The target is the glycine betaine/L-proline ABC transporter ATP-binding protein from Gammaproteobacteria.

Target sequence, possibly a single domain of the protein: MKPCVLGDRIAIMQNGEVVQVGTPDEILNNPANDYVRTFFRGVDISQVFSAKDIARRTPNGLIRKTPGFGPRSALKLLQDEDREYGYVIERGNKFVGAVSIDSLKTALTQQQGLDAALIDAPLAVDAQTPLSELLSHVGQAPCAVPVVDEDQQYVGIISKGMLLRALDREGVNNG

Starting nanobody: QVQLQESGGGLVQAGGSLRLSCAASGNPISDFGVGWYRQAPGKEREFVAAIGTFDRTLYADSVKGRFTISRDNAKNTVYLQMNSLKPEDTAVYYCASGNGEYWGQGTQVTVSS

Predicted structure:
Amino acid sequence: MKPCVLGDRIAIMQNGEVVQVGTPDEILNNPANDYVRTFFRGVDISQVFSAKDIARRTPNGLIRKTPGFGPRSALKLLQDEDREYGYVIERGNKFVGAVSIDSLKTALTQQQGLDAALIDAPLAVDAQTPLSELLSHVGQAPCAVPVVDEDQQYVGIISKGMLLRALDREGVNNG
Amino acid sequence: QVQLQESGGGLVQAGGSLRLSCAASGNPISDFGVGWYRQAPGKEREFVAAIGTFDRTLYADSVKGRFTISRDNAKNTVYLQMNSLKPEDTAVYYCASGNGEYWGQGTQVTVSS
Repeated sequence: MKPCVLGDRIAIMQNGEVVQVGTPDEILNNPANDYVRTFFRGVDISQVFSAKDIARRTPNGLIRKTPGFGPRSALKLLQDEDREYGYVIERGNKFVGAVSIDSLKTALTQQQGLDAALIDAPLAVDAQTPLSELLSHVGQAPCAVPVVDEDQQYVGIISKGMLLRALDREGVNNG
Repeated sequence: QVQLQESGGGLVQAGGSLRLSCAASGNPISDFGVGWYRQAPGKEREFVAAIGTFDRTLYADSVKGRFTISRDNAKNTVYLQMNSLKPEDTAVYYCASGNGEYWGQGTQVTVSS
């Protein structure tokens, strides 16, 4: 499984659209607009928080790999929850990988098991990974990035929105 | 899911001390980072202090040396010890989860001259 990192480059998004791509230094020195400039005001806190500090634990989209549970069962689970991606764990909460609606359908068509539906990206990040090192991984990922601890146990996920909120020190006070 | 509740605010004279508490429910405080923020009337909310699950801390320059953030996992609570308080520390203080998803309701701190 390969990292889903394109070097040190980060894609900053606003309203679902990419507004700037570059290394942290490139974006800091020449921010494309005021939104991007404000985004980097959260850099100090990115040196204090790690992936575990911002990860969200959710049961939704979580696929437990058990005997007899294959791509058909996983596909139905995702469809019932109206989700494009799922995260596969096995006995002891150990993280295996991510799957998509498309990868599950392909595995079904080819009469293969759940492992064949694992997609290459995103790769899981370690719980102790500093927030400052997460920017490119999360920004380039096709879906929320799974977080695992030293024993490969599932901790949670980090979405692009969660990363942006963690870095935005001027958030609203009426939740 | 996660709920945060601040307490410990009040009226105090300049030079005095207060300890704010941020009690968490729903998830262990050991599972996420916590930040303190404050907002005075008519001003933007500003960062005060943060503590990560691996005990790294950060303070705004305006409070360094006077405020101390700490974590008590047994009580599921993060504390903000505020010493040498000044009138400019007057604000509503909020705690928030590290991903910004969960915010408390706020506790008023008023420092009289």

All structures and binding outcomes described here come from computation, and none has been measured.

Step 1 applies S30Q+G33A to the starting nanobody, and predicted affinity decreases sharply. Beforehand, in the binder's CDR1, Ser30 only brushes target Lys52, while Gly33 makes a backbone-to-backbone hydrogen bond with target Asp53. The variant has no reliable placement on the target. An added methyl group could disturb the close approach of the backbones, but this pair alone cannot assign the blame. Neither mutation is kept.

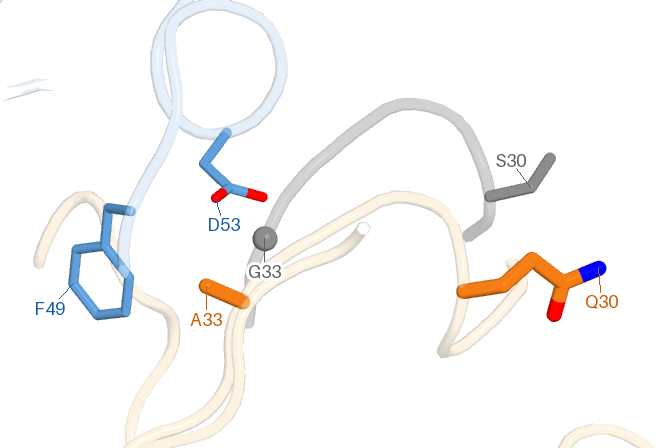
The G33A and S30Q mutations with target Phe49 and Asp53, showing old side chains in gray, new ones in orange and target residues in blue. These views use one predicted model apiece and draw its polar contacts as dashes; some don't hold up in repeat predictions, and the text doesn't count them.

Step 2, T53H+R56V, is predicted to diminish binding greatly. In CDR2, Thr53 rests against target Asp53 and hydrogen-bonds to it through both backbone and side chain, while binder Arg56 lies against target Val48. Histidine may be unable to reproduce the short reach of the threonine hydroxyl, and valine may fall short of target Val48. With no trustworthy bound structure, either explanation remains possible. The starting design stays.

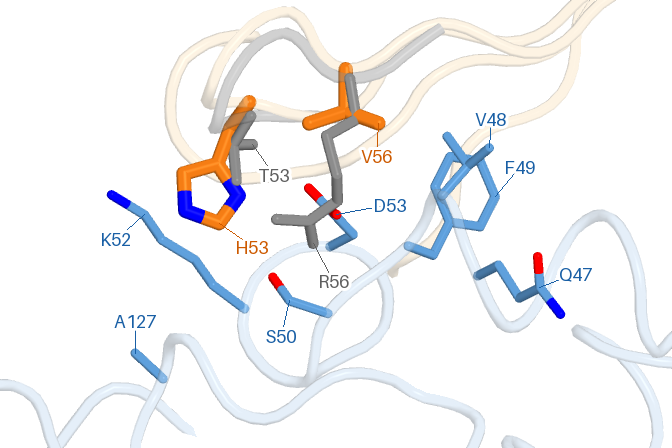
T53H+R56V laid onto the earlier pose, with target residues including Val48, Lys52 and Asp53.

Step 3 tries G33N+N99V, and the predicted effect is strongly negative. Binder Asn99, in CDR3, touches target Ile54 and hydrogen-bonds to its backbone, a bond that a valine side chain cannot make. The other mutation puts a side chain where binder Gly33 meets the backbone of target Asp53. Both are plausible reasons why the variant finds no convincing position, and both are dropped.

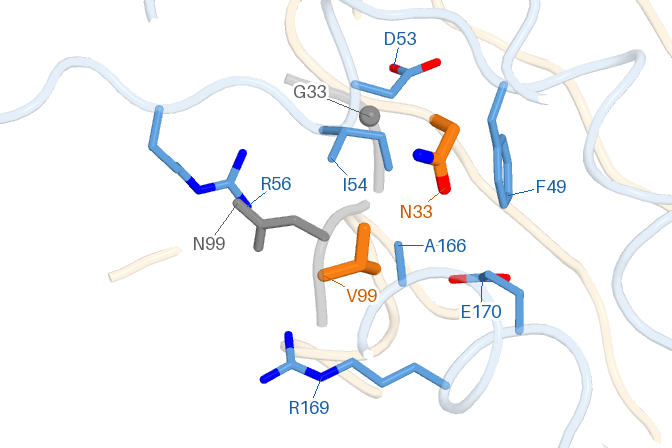
G33N+N99V, with target residues including Phe49, Asp53, Ile54 and Ala166.

With S30D+I51F in step 4, predicted affinity is much lower. Binder Ser30 and Ile51 make only glancing contact with target Lys52 and Phe49, respectively, and the variant's binding geometry is unresolved. These contacts do not explain so large a loss. The pair is discarded.

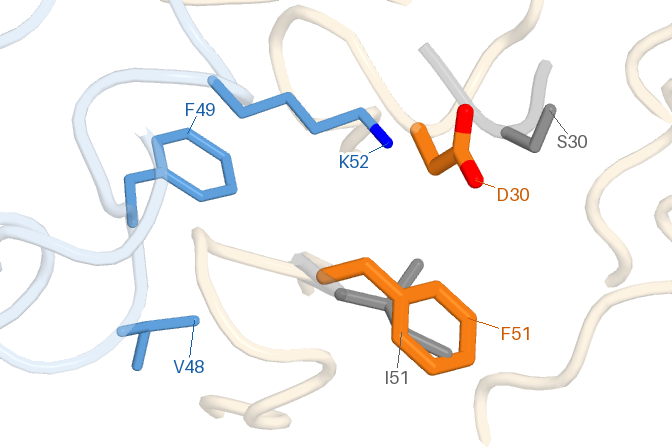
S30D+I51F overlaid on the earlier pose, with target Val48, Phe49 and Lys52.

Step 5 introduces D31H+G98K, and predicted binding is greatly reduced. Binder Asp31 forms a salt bridge with target Arg57, and binder Gly98 lightly touches target Phe49, Asp53, Ile54 and Ala166. No dependable complex emerges for the variant. The salt bridge is given up, and a long, charged lysine may fit poorly among those mostly nonpolar neighbors, but the two effects cannot be separated here. The starting sequence remains the best design so far.

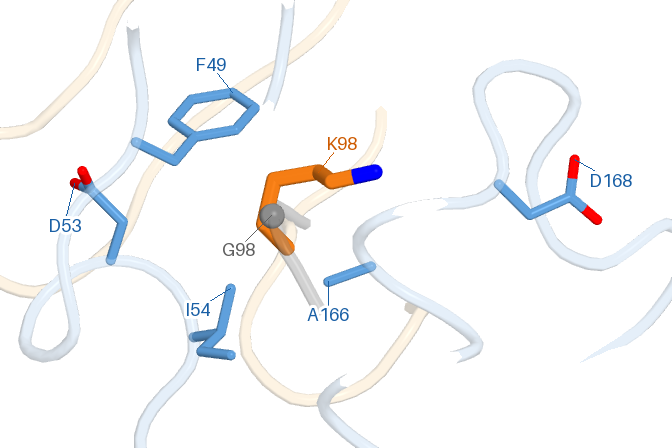
G98K, with target Phe49, Asp53, Ile54, Ala166 and Asp168.

Step 6 is the single mutation G52L, which is predicted to diminish binding severely. Gly52 in CDR2 sits just within reach of target Val48, Phe49 and Asp53. Leucine would suit the nonpolar character of the first two, yet the variant cannot be placed with confidence. The likely problem is size, with too little room for a branched side chain. Glycine is retained.

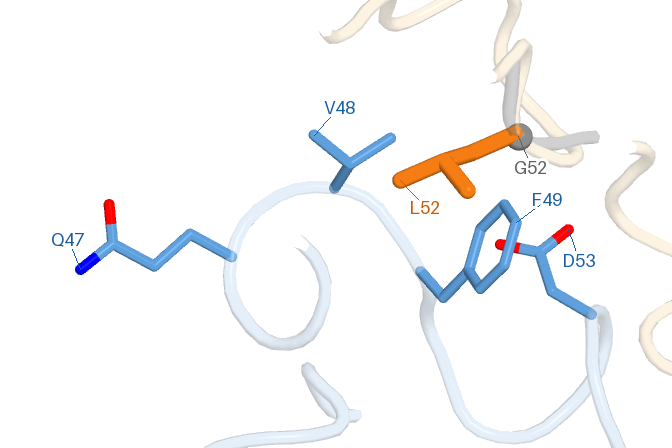
G52L superimposed on the earlier pose, with target Gln47, Val48, Phe49 and Asp53.

In step 7, D31Q+G33N has a strongly negative predicted effect. Glutamine removes the charge that binder Asp31 offers to target Arg57, and asparagine again replaces the binder glycine that bonds to the backbone of target Asp53. The new contacts are too uncertain to read. Every variant so far that alters binder Gly33 fares badly, although each carries a second mutation. This one is also set aside.

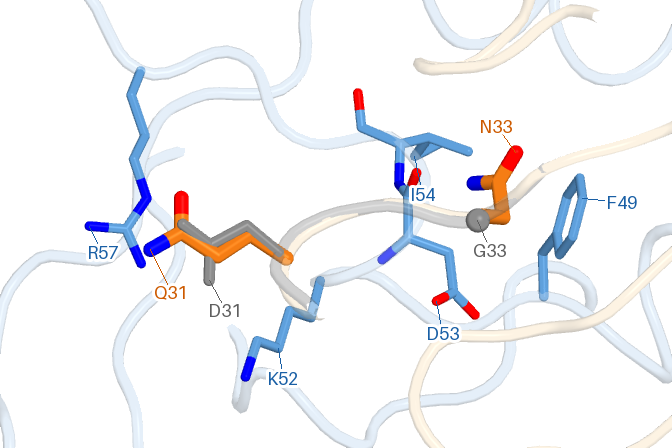
D31Q+G33N laid onto the earlier pose, with target residues including Phe49, Asp53 and Arg57.

Step 8 makes L58N+Y102H, and predicted binding is essentially unchanged. Leu58 in CDR2 lies against target Asp44, Ile45 and Val48. Asparagine keeps the Val48 contact, loses Ile45 and hydrogen-bonds to the Asp44 backbone, while binder Phe47 gains a contact with target Asp44. In CDR3, Tyr102 only grazes target Arg56, and histidine there has no steady partner. The new interactions may roughly repay the lost packing. With no gain, the pair is not carried forward.

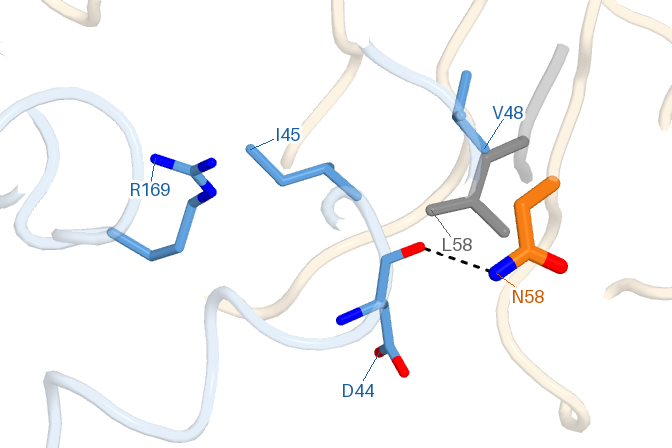
L58N, with target Asp44, Ile45, Val48 and Arg169.

Step 9 tests G33A alone, and predicted affinity decreases steeply. The backbone hydrogen bond between binder Gly33 and target Asp53 gives way to a complex with no well-defined arrangement. A single methyl group is therefore enough to produce a loss like that in step 1. The site probably needs either the minimal size of glycine or a backbone conformation that other residues adopt poorly. Gly33 stays.

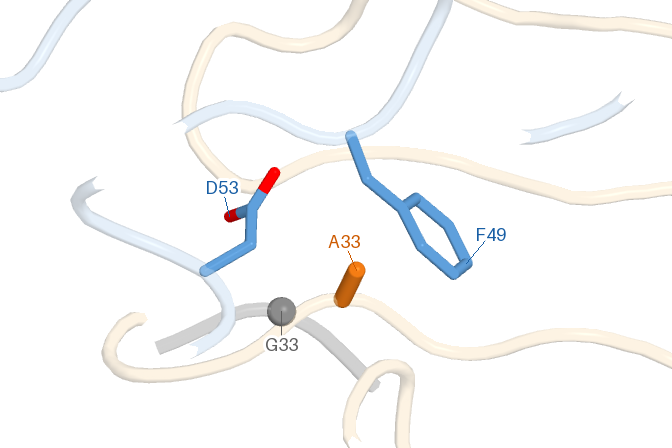
G33A, with target Phe49 and Asp53.

For T57V+G98F in step 10, predicted affinity is lower. Binder Thr57 has only a marginal contact with target Val48, and binder Gly98 skims target Phe49, Asp53, Ile54 and Ala166. The variant yields no reliable bound structure. Both a charged and an aromatic replacement for Gly98 now appear in losing designs, which suggests limited space, though neither is tested alone. The pair is dropped.

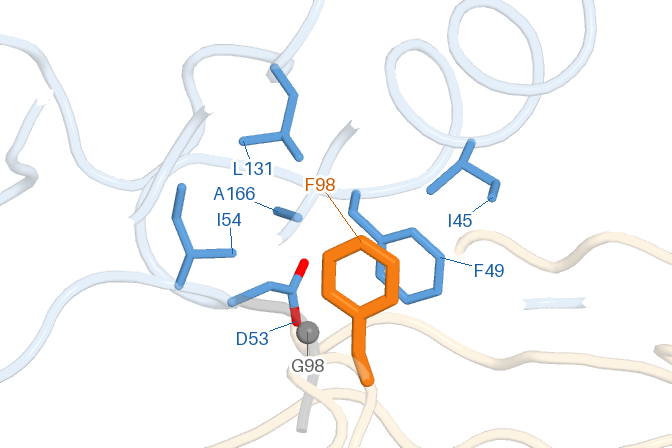
G98F, with target residues including Phe49, Asp53, Ile54 and Ala166.

Step 11, N99T, is predicted to diminish binding by a wide margin. Binder Asn99 supplies both packing and a hydrogen bond to the backbone at target Ile54, whereas the threonine variant has no clear binding position. Threonine can also form hydrogen bonds, so polarity alone seems insufficient. The reach and geometry of the asparagine amide probably matter, and Asn99 is kept.

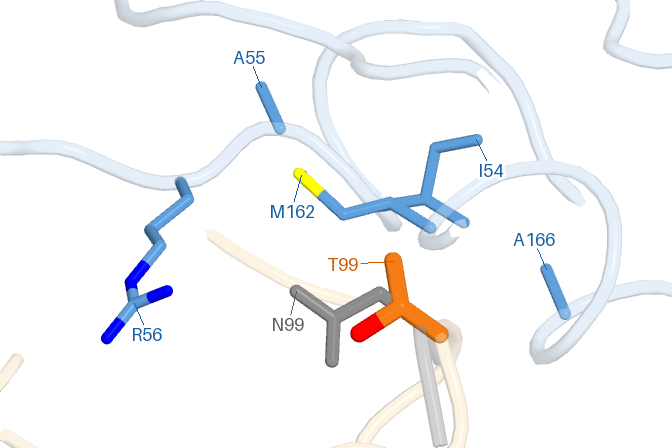
N99T overlaid on the earlier pose, with target Ile54, Ala55, Arg56, Met162 and Ala166.

Step 12 tests D31W alone, and predicted affinity increases. The salt bridge from binder Asp31 to target Arg57 is replaced by packing of Trp31 against the same arginine. A broad indole ring suits both the flat guanidinium group and the aliphatic stem of arginine, and that contact may be worth more than a charge pair competing with water. This also suggests that losing the salt bridge does not by itself explain steps 5 and 7. The D31W variant becomes the best design so far.

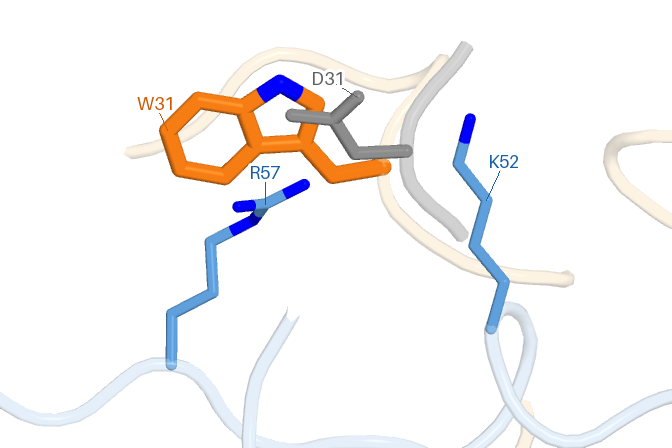
D31W, with target Lys52 and Arg57.

Step 13 repeats G52L, now alongside Trp31, and predicted binding is greatly reduced. As in step 6, the light contacts of binder Gly52 with target Val48, Phe49 and Asp53 give way to an uncertain complex. The change in CDR1 does not appear to compensate for crowding in CDR2, and leucine is rejected again.

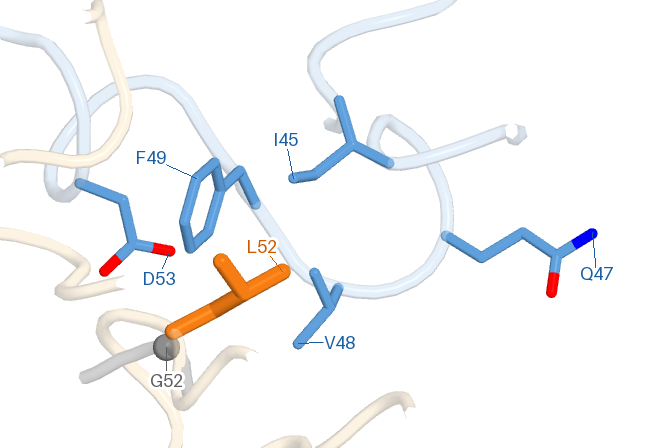
G52L laid onto the earlier pose, with target Ile45, Gln47, Val48, Phe49 and Asp53.

Step 14, G52S+G100Q, is predicted to boost binding. Binder Ser52 now sits against target Val48 and Phe49, which glycine hardly reached, so a small side chain seems to fit where leucine does not. In CDR3, Gly100 only brushed target Arg165. Gln100 hydrogen-bonds to the backbones of target Arg165 and Val172 and lies against Arg165 and Gly171, its long arm carrying an amide suited to main-chain partners. Elsewhere, binder Phe54 loses its packing with target Ser50 and Ala127. Both mutations add contacts, so neither can take sole credit. They join D31W in the best design so far.

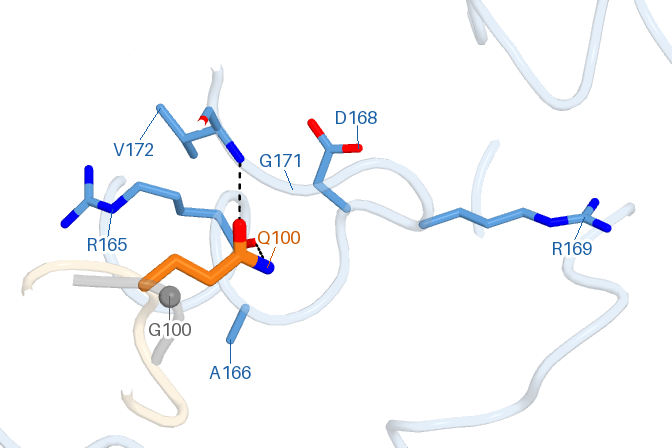
G100Q, with target residues including Arg165, Gly171 and Val172.

In step 15, G33R has a strongly negative predicted effect. Arginine brings a long, charged side chain to the point where binder Gly33 bonds to the backbone of target Asp53, and no credible bound arrangement results. Pairing with that aspartate might look attractive, but a site that rejects alanine is unlikely to accommodate arginine. The mutation is not kept.

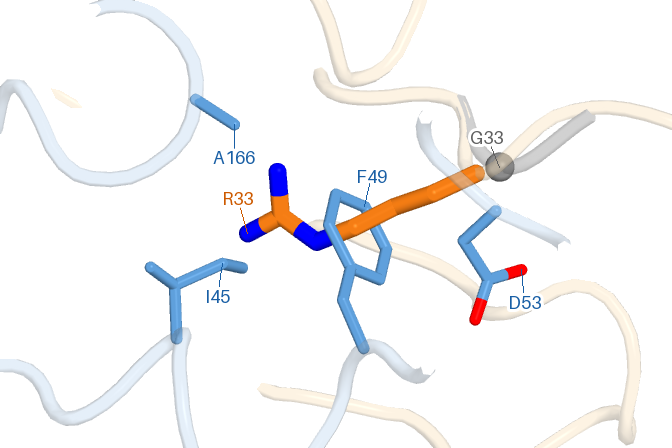
G33R superimposed on the earlier pose, with target Ile45, Phe49, Asp53 and Ala166.

Step 16 introduces S30Y+S52H, and predicted affinity is far lower. Binder Ser30 is at the edge of contact with target Lys52, while binder Ser52 already rests on target Val48 and Phe49. The variant's contacts cannot be established. An imidazole ring at binder position 52 may crowd the site as leucine seems to, although a contribution from Tyr30 cannot be excluded. Both serines stay.

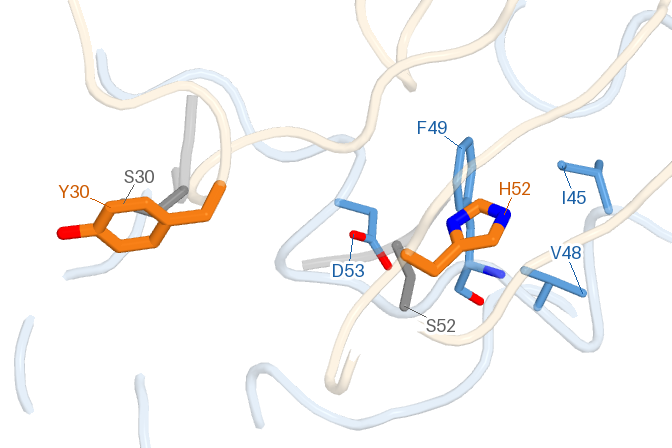
S30Y+S52H overlaid on the earlier pose, with target Ile45, Val48, Phe49 and Asp53.

With S52Y in step 17, predicted affinity decreases sharply. Tyrosine keeps a hydroxyl but places a large ring where binder Ser52 meets target Val48 and Phe49, and the nanobody no longer has a well-supported position. Together with the leucine and histidine variants, this points to a size limit that applies to polar and nonpolar side chains alike. Ser52 is retained.

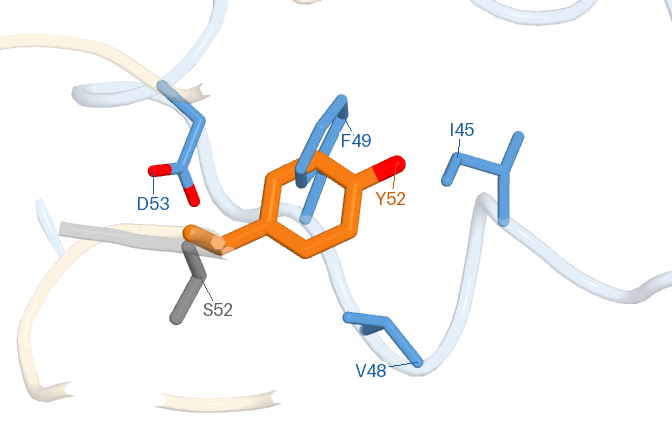
S52Y laid onto the earlier pose, with target Ile45, Val48, Phe49 and Asp53.

The best design overall is the one from step 14, carrying D31W+G52S+G100Q. Its predicted affinity is much higher than that of the starting nanobody, and its interface is modelled with moderate confidence.

Final sequence: QVQLQESGGGLVQAGGSLRLSCAASGNPISWFGVGWYRQAPGKEREFVAAISTFDRTLYADSVKGRFTISRDNAKNTVYLQMNSLKPEDTAVYYCASGNQEYWGQGTQVTVSS

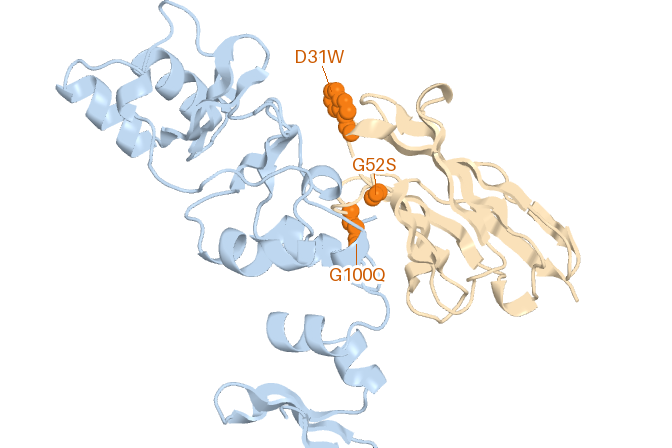
The whole final complex, with the target in pale blue, the binder in pale orange and the side chains changed by D31W+G52S+G100Q as orange spheres.

Against this target, the predictions favor a binder that closely follows the target stretch from Val48 to Arg57. At its center, target Asp53 hydrogen-bonds with binder Gly33 and Thr53, and the backbone of target Ile54 with binder Asn99. Single mutations support keeping glycine at 33 and asparagine at 99, while the case for Thr53 rests on its contacts and one paired change. Small binder residues, Ala50 and Ser52, suit the surface around target Phe49. Target Arg57 is better served by an aromatic Trp31 than by aspartate, while target Arg56 keeps a salt bridge with binder Glu101.

The favored design also reaches the target's C-terminal segment, where the long, neutral amide of binder Gln100 bonds to the backbones of target Arg165 and Val172, supported by framework residues Tyr37, Arg45 and Trp103. Binder Phe47 and Leu58 cover the patch around target Val43 and Ile45, and position 58 also appears to tolerate asparagine.

The predictions argue against replacing binder Gly33, placing anything as large as leucine at position 52, or exchanging Asn99 for a short, branched residue. Bulk at binder position 98 also looks unfavorable, though that evidence comes only from paired mutations.